Tuning an antibody Fv against a Dietzia NTF2 family protein

The target is a nuclear transport factor 2 (NTF2) family protein from Dietzia. The antibody's site on it is a largely helical surface bordered by loops. Structures and outcomes here are all computed, so every statement about binding is a prediction from a modeled interface.

Target sequence: MTEGSMSVTGLEHCGNSPRMAITAQILLAWAQGDDSTLASWLADDVSHTLVGSSSDTPCHGTAATLRSFRAPGPMTRLVVHGLLSHGKEAACDGTATLEDGTVVDFAHHATFTSAGKKAKVREIRTYQYRRT

Starting Fv, numbered sequentially along each chain: VH: QVQLQQSDAELVKPGASVKISCKASGYSINVVNMHWAKQKPEQGLEWIGYIFSLFDVIKYNEKFKGKATLTADKSSSTAYMQLNSLTSEDSAVYFCKRSSLDHWGQGTTLTVSS VL: DIQMTQSPASLSVSVGETVTITCRASENIDKLLAWYQQKQGKSPQLLVYAASILADGVPSRFSGSGSGTQYSLKINSLQSEDFGSYYCQHQDPDPRTFGGGTRLEIK

The predicted pose of the binder on its target:
Amino acid sequence: MTEGSMSVTGLEHCGNSPRMAITAQILLAWAQGDDSTLASWLADDVSHTLVGSSSDTPCHGTAATLRSFRAPGPMTRLVVHGLLSHGKEAACDGTATLEDGTVVDFAHHATFTSAGKKAKVREIRTYQYRRT
Amino acid sequence: QVQLQQSDAELVKPGASVKISCKASGYSINVVNMHWAKQKPEQGLEWIGYIFSLFDVIKYNEKFKGKATLTADKSSSTAYMQLNSLTSEDSAVYFCKRSSLDHWGQGTTLTVSS
Amino acid sequence: DIQMTQSPASLSVSVGETVTITCRASENIDKLLAWYQQKQGKSPQLLVYAASILADGVPSRFSGSGSGTQYSLKINSLQSEDFGSYYCQHQDPDPRTFGGGTRLEIK
Repeated sequence: MTEGSMSVTGLEHCGNSPRMAITAQILLAWAQGDDSTLASWLADDVSHTLVGSSSDTPCHGTAATLRSFRAPGPMTRLVVHGLLSHGKEAACDGTATLEDGTVVDFAHHATFTSAGKKAKVREIRTYQYRRT
Repeated sequence: QVQLQQSDAELVKPGASVKISCKASGYSINVVNMHWAKQKPEQGLEWIGYIFSLFDVIKYNEKFKGKATLTADKSSSTAYMQLNSLTSEDSAVYFCKRSSLDHWGQGTTLTVSS
Repeated sequence: DIQMTQSPASLSVSVGETVTITCRASENIDKLLAWYQQKQGKSPQLLVYAASILADGVPSRFSGSGSGTQYSLKINSLQSEDFGSYYCQHQDPDPRTFGGGTRLEIK
């Protein structure tokens, strides 16, 4: 009987503003592979860049972004180091432990279509590094 | 795997309150939105609202404010919906649903009868 | 609130036929639309999200399309297990509203 859920720490010290809660929902959906939830927050013309990959070319559109903006593998542990928002922007960083024992440090920077509560994510830039 | 088990059918009198439970297994209840929906025979589905309990975010369809109250208890892995001041218009099947993922509870039939 | 107008309300069709169900939103919903299938006595199950993305495990004979205010669910080569009710739902803004449903009956 194996455990089925990822443990999450570090979000309890974050603010409760609406944008912060949305950012946490996006991060948690990313970590769990919850594409239908992710899609609900994405603008139709969203882009994603995995910075430092062999191609820095952004993926465009919801379907391509969902394929690119993915957890690096199934996670057992997610530690959130920071989660911030201001204006049209939000960012988070943390450390993920994968089922295979790999440890990945990550940061996501998101730009929304507006500062309003109906805004969707227009751009995501992801930085991640596997620890050796 | 992921399962949502709802409480048994209820037969209640007008004016009463009822609390419907939705017990989650296979995931951590506080890290995914829990939605609730109402389905009346021949009238289709209505969205009631959701709770994202990690951030204490609760959203209601305005139509159900004052009628429904959503809560969650992480220690028992159970979400709750309380319905107040019941009338015959509240007779329906009520579903819990994990986020946009494919997991719905089995439904709880509420009958309000004088 | 956004009103979702779904048509037809019911259809009677034979196995092997192609079926199209449509859903019209009262205003632009930017492809934030899901389709559900509900068998009698069961809970709904997600078929399509983001207008055109199939949920995991959904047969490829199902496809969703549309943009703006007009959306469709297409079932190619209908199978006997496809009978039941179908609902669309927009996913934003709140309140998320459902279409009135389409009952699909097999001749």

Initially, heavy-chain Val31, Phe52, Leu54 and Phe55 cover a mostly nonpolar patch around target Leu11, Met20, Ala21, Ala24 and Leu28, while heavy-chain Asn33 hydrogen-bonds to target Gln25. CDR-H3 and light-chain Leu32 and Tyr49 meet the more polar stretch from target Asp34 to Ser40. Light-chain Ile53 rests on target Ala63, and light-chain Lys31 and Asp92 form salt bridges with target Asp44 and Lys120, respectively. Each design is built on, and compared with, the best one so far, called the incumbent.

1. For the heavy-chain Leu54Ile/light-chain Tyr49Ser design, predicted affinity declines. Ile54 in CDR-H2 still touches target Leu11. The framework Tyr49 lies across target Asp35, Ser36 and Ala39, whereas serine offers only a hydrogen bond to Asp35. The antibody shifts, gaining contacts elsewhere but losing CDR-H3's hold on target Asp34 and Ser36. The missing ring is the likelier cause, though neither change is tested alone.

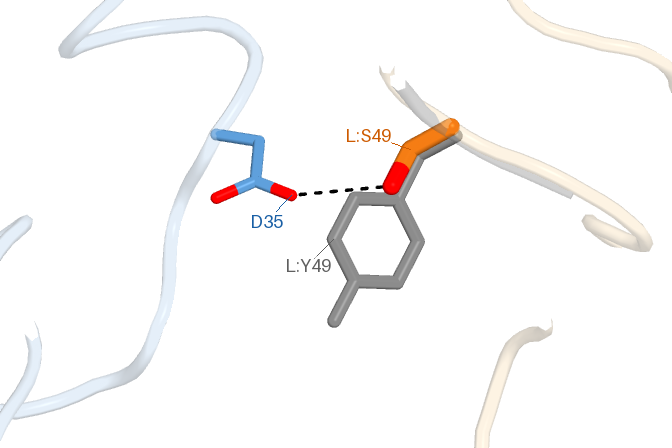
Light-chain Tyr49Ser beside target Asp35, with the old binder laid onto the new pose, the old side chain gray, the new one orange and the target blue. Throughout, dashed lines are the polar contacts of just the one model drawn; the text follows the consensus of the predictions, so the two can differ.

2. Relative to the incumbent, heavy-chain Val31Ile/Phe52Pro is predicted to strongly disfavor complex formation. Beforehand, Val31 in CDR-H1 contacts target Leu28, and Phe52 in CDR-H2 covers target Gln25 and Leu28. The new design cannot be placed reliably, so its contacts are unknown. Proline removes an aromatic surface and restricts the backbone, which makes it the natural suspect.

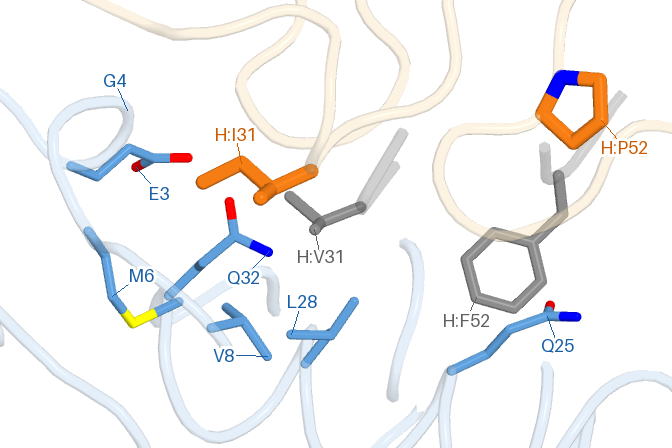
Heavy-chain Val31Ile/Phe52Pro with target residues including Val8, Gln25, Leu28 and Gln32.

3. Take heavy-chain Val31Ala/Ser99Phe. It hurts predicted binding. Ala31 gives up the contact with target Leu28, although its backbone hydrogen-bonds to target Gln32. In CDR-H3, Phe99 leans on target Thr37 but lacks a hydroxyl to replace serine's hydrogen bond there. Its loop neighbors also let go of target Asp34 and Ser36, so either change could contribute.

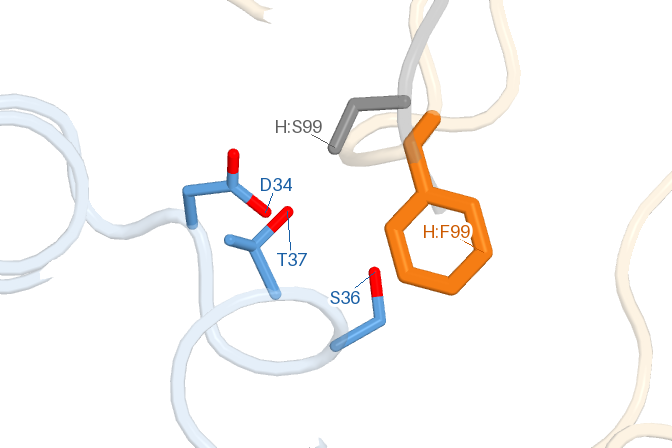
Heavy-chain Ser99Phe with target Asp34, Ser36 and Thr37.

4. Heavy-chain Ser100Val/Leu101Ile, placed in the incumbent, shifts modeled binding unfavorably. Ser100 sits against target Ser36 and Thr37, with a backbone hydrogen bond to Ser36. Val100 moves both its packing and that bond to target Asp34, which heavy-chain Ser99 now also bonds to. Ile101 loses leucine's contact with Asp34 and finds no lasting partner. Adjacent beta-branched residues may constrain this loop awkwardly.

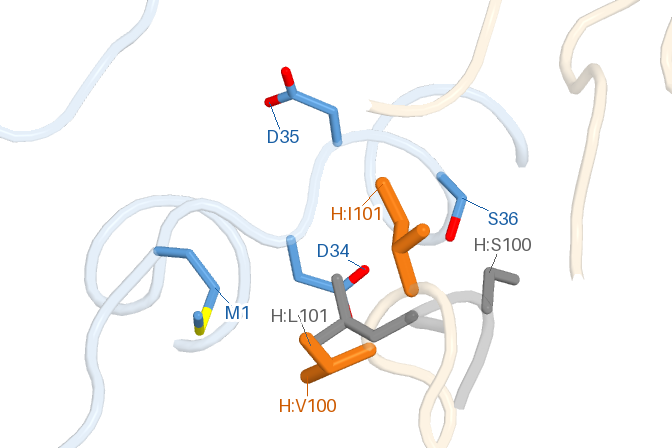
Heavy-chain Ser100Val/Leu101Ile with target Met1, Asp34, Asp35 and Ser36, the old binder laid onto the new pose.

5. The expected consequence of heavy-chain Leu54Val/Ser100Leu is weakened binding. Val54 still reaches target Leu11, and heavy-chain Phe55 picks up target Asn16. Leu100, however, loses serine's contact with target Ser36 and only grazes target Thr37 and Ser40, while the hydrogen bond from heavy-chain Ser99 to Thr37 disappears. A bulky aliphatic group plausibly fits this polar spot poorly.

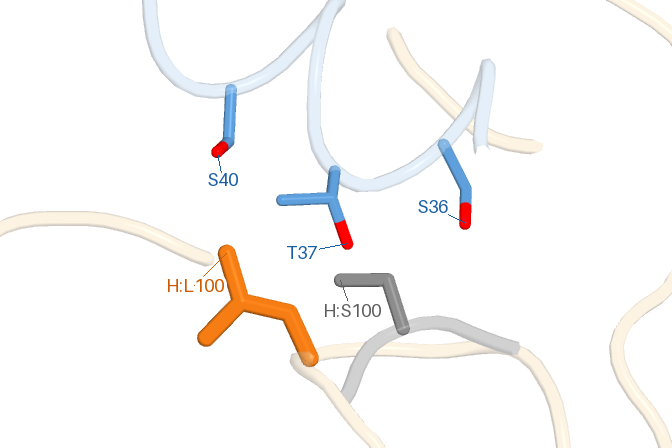
Heavy-chain Ser100Leu with target Ser36, Thr37 and Ser40.

6. The change is heavy-chain Ser100Pro/light-chain Ile53Val, and the computed verdict is severely destabilizing for binding. No dependable arrangement of the complex emerges, so any explanation rests on the old contacts. Proline has no backbone NH and could distort the loop where Ser100 bonds to target Ser36. Valine also shortens the CDR-L2 side chain that meets target Ala63.

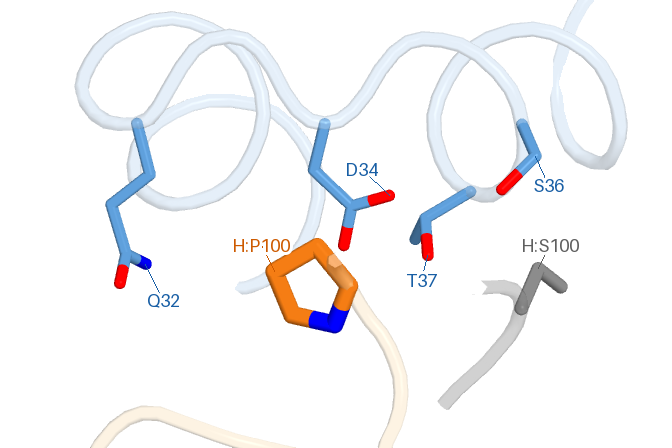
Heavy-chain Ser100Pro laid onto the earlier design's pose, with target Gln32, Asp34, Ser36 and Thr37.

7. With heavy-chain Phe55Met/Leu101Lys, predicted affinity improves. Met55 keeps target Ala21 and Ala24 but drops the ring's contacts with target Leu11 and Met20. Lys101 trades packing against target Asp34 for a hydrogen bond to the backbone of target Gly33, and heavy-chain Ser100 leaves target Ser36. These contacts do not readily explain the gain, though flexible methionine may settle more comfortably over the alanines. Both changes carry forward in the new incumbent.

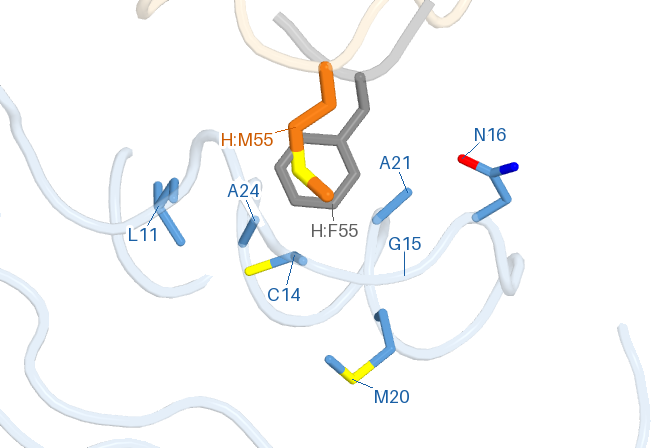
Heavy-chain Phe55Met with target residues including Leu11, Met20, Ala21 and Ala24.

8. Against this incumbent, heavy-chain Leu54Gly/Ser99His seems to disfavor complex formation in the model. Glycine only brushes target Leu11 and Glu12, where leucine packed against Leu11. His99 touches target Thr37 without serine's hydrogen bond, much as phenylalanine did. The heavy chain gains contacts with target Gln32, but the light chain loses target Ala63 and the salt bridge to target Asp44, suggesting that the effects spread across the interface.

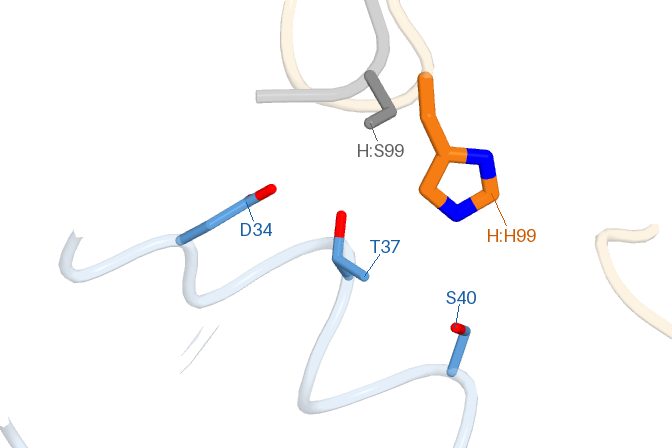
Heavy-chain Ser99His with target Asp34, Thr37 and Ser40.

9. Consider heavy-chain Lys101Leu/light-chain Leu32Gln. It makes little difference to predicted binding. The restored Leu101 loses the bond to target Gly33 and scarcely reaches target Asp34. In CDR-L1, Gln32 keeps leucine's contact with target Ser40 and adds hydrogen bonds to the backbone of target Ala39 and Leu42. A loss and a gain may cancel, or both may be minor. The incumbent stays.

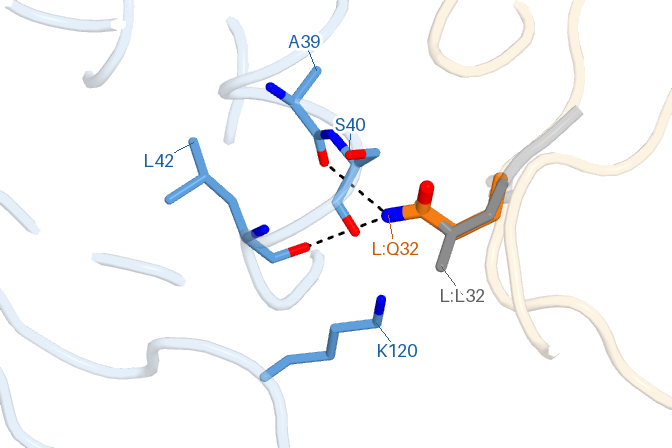
Light-chain Leu32Gln with target Ala39, Ser40, Leu42 and Lys120.

10. Heavy-chain Ser100His/light-chain Leu32Asp, introduced into the incumbent, leaves computed binding about where it was. Ser100 by now rests on target Asp34. Histidine keeps that contact, packs against target Gln32 and hydrogen-bonds to its backbone. Light-chain Asp32 retains target Ser40 and forms a salt bridge with target Lys120. The cost of stripping water from these polar groups may offset their new bonds. Neither change is kept.

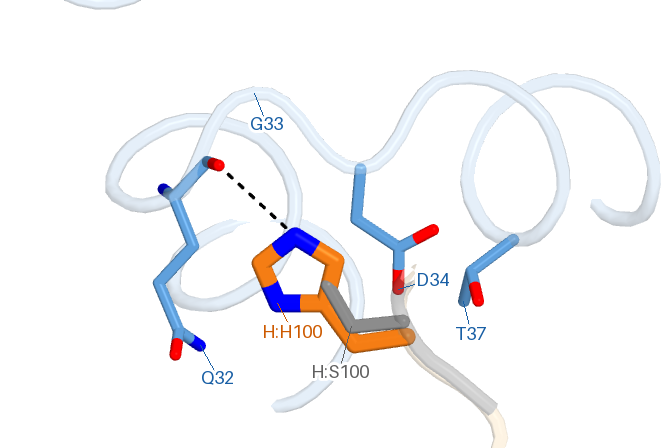
Heavy-chain Ser100His with target Gln32, Gly33, Asp34 and Thr37.

11. The predicted result of heavy-chain Tyr50Gln/light-chain Tyr49Lys is greatly weakened binding. Tyr50 in CDR-H2 only skims target Gln25, and glutamine makes no persistent contact. Lys49 abandons tyrosine's seat on target Asp35, Ser36 and Ala39 and merely grazes target Gly33. The antibody shifts, and despite new CDR-H3 hydrogen bonds, the light chain loses target Asp44 and Ala63. Together with design 1, this suggests that light-chain Tyr49 helps set the antibody's orientation.

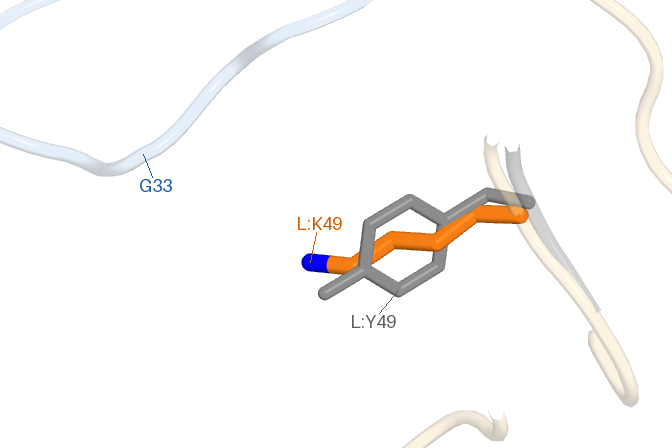
Light-chain Tyr49Lys with target Gly33, the old binder laid onto the new pose.

12. For heavy-chain Tyr50Phe/light-chain Ile53Phe, the modeled verdict is destabilizing for binding. Phe50 remains at the margin of target Gln25, while Phe53 extends from target Ala63 onto Thr62 and Leu66. Heavy-chain Ser100 gains a hydrogen bond to target Asp34, and light-chain Lys31 loses its packing against target Asp44. The contacts do not clearly explain the decline, a reminder that broader coverage need not mean a better fit.

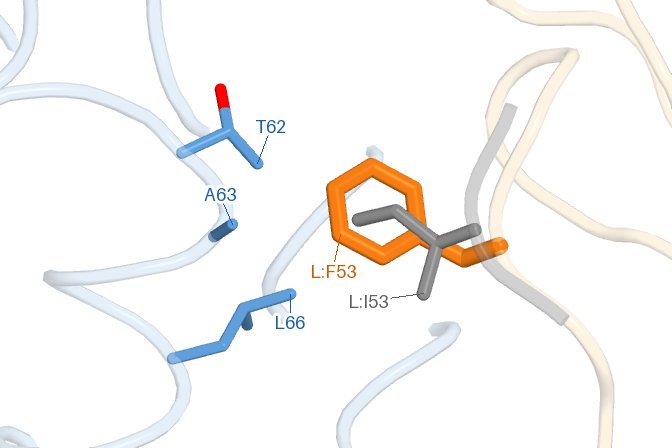
Light-chain Ile53Phe with target Thr62, Ala63 and Leu66.

13. For the heavy-chain Val31Leu/light-chain Asp94Asn design, predicted affinity rises. Leu31 keeps what valine has in the incumbent: packing against target Val8 and Leu28 and a backbone hydrogen bond to target Gln32. Nearby, heavy-chain Gly26 gains a backbone-to-backbone hydrogen bond with target Gly4. Position 94 in CDR-L3 has no stable target contact before or after. Leucine may fill the nonpolar patch better, or removing a negative charge may help near an acidic surface. Both changes carry forward.

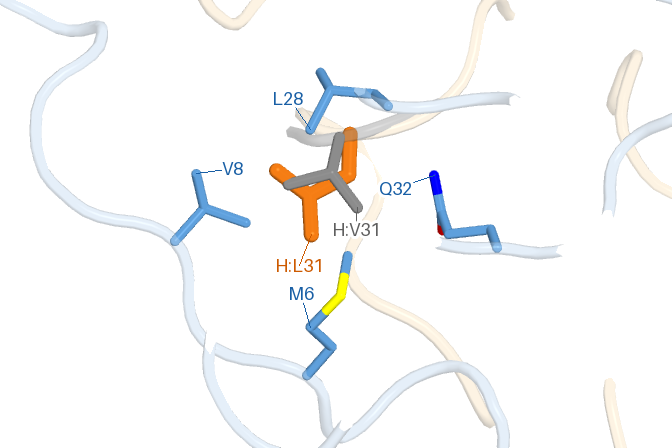
Heavy-chain Val31Leu with target Met6, Val8, Leu28 and Gln32.

14. Relative to the updated incumbent, heavy-chain Ser100Ala/light-chain Gln91His is predicted to leave complex formation essentially unaffected. Ala100 stays against target Asp34 and adds a backbone hydrogen bond to it, suggesting that serine's hydroxyl is dispensable here. His91 in CDR-L3 reaches target Ser40, whereas glutamine had no steady partner. Heavy-chain Tyr50 and Ser99 also gain hydrogen bonds, without evident net benefit, and the incumbent stays.

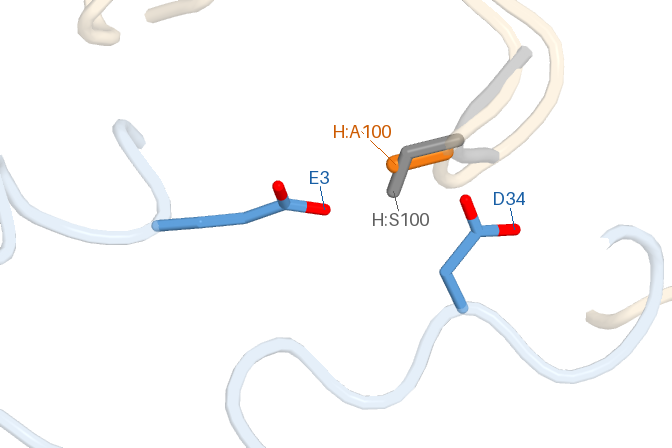
Heavy-chain Ser100Ala with target Glu3 and Asp34.

The best overall is design 13, carrying heavy-chain Val31Leu/Phe55Met/Leu101Lys and light-chain Asp94Asn. It is predicted to bind far better than the starting Fv, and its interface is modeled with confidence.

Final sequence: VH: QVQLQQSDAELVKPGASVKISCKASGYSINLVNMHWAKQKPEQGLEWIGYIFSLMDVIKYNEKFKGKATLTADKSSSTAYMQLNSLTSEDSAVYFCKRSSKDHWGQGTTLTVSS VL: DIQMTQSPASLSVSVGETVTITCRASENIDKLLAWYQQKQGKSPQLLVYAASILADGVPSRFSGSGSGTQYSLKINSLQSEDFGSYYCQHQDPNPRTFGGGTRLEIK

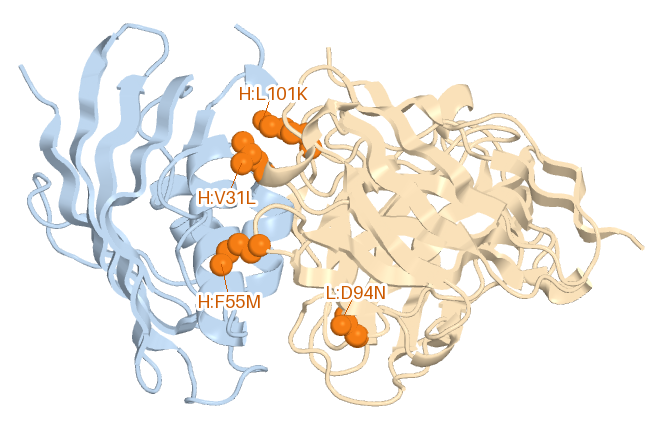
The whole final complex, with the target pale blue, the binder pale orange and side chains that differ from the start as orange spheres.

On the target's nonpolar patch, the predictions favor hydrophobic heavy-chain side chains: Leu31 on target Val8 and Leu28, Phe52 across target Ala24, Gln25 and Leu28, Leu54 on target Leu11, and Met55 over target Ala21 and Ala24. Polar partners suit small polar residues, with heavy-chain Asn33 bonding to target Gln25 and heavy-chain Ser99 to target Thr37. Once heavy-chain position 100 faces target Asp34, it appears to accept serine, alanine or histidine.

The favored light chain keeps aromatic Tyr49 against target Asp35, Ser36 and Ala39, and Ile53 on target Ala63, while its position 32 seems tolerant of polar replacements. Salt bridges join light-chain Lys31 to target Asp44, light-chain Asp92 to target Lys120, and heavy-chain Arg98 to target Glu3. Heavy-chain Lys101 and light-chain Asn94 make no steady contact in the final model, so any benefit from them may lie in overall charge.

The predictions argue against proline at heavy-chain 52 or 100, rings at heavy-chain 99, valine or leucine at heavy-chain 100, trimming heavy-chain Leu54, and replacing light-chain Tyr49 or Ile53. Because the changes come in pairs, each single-position preference remains an inference.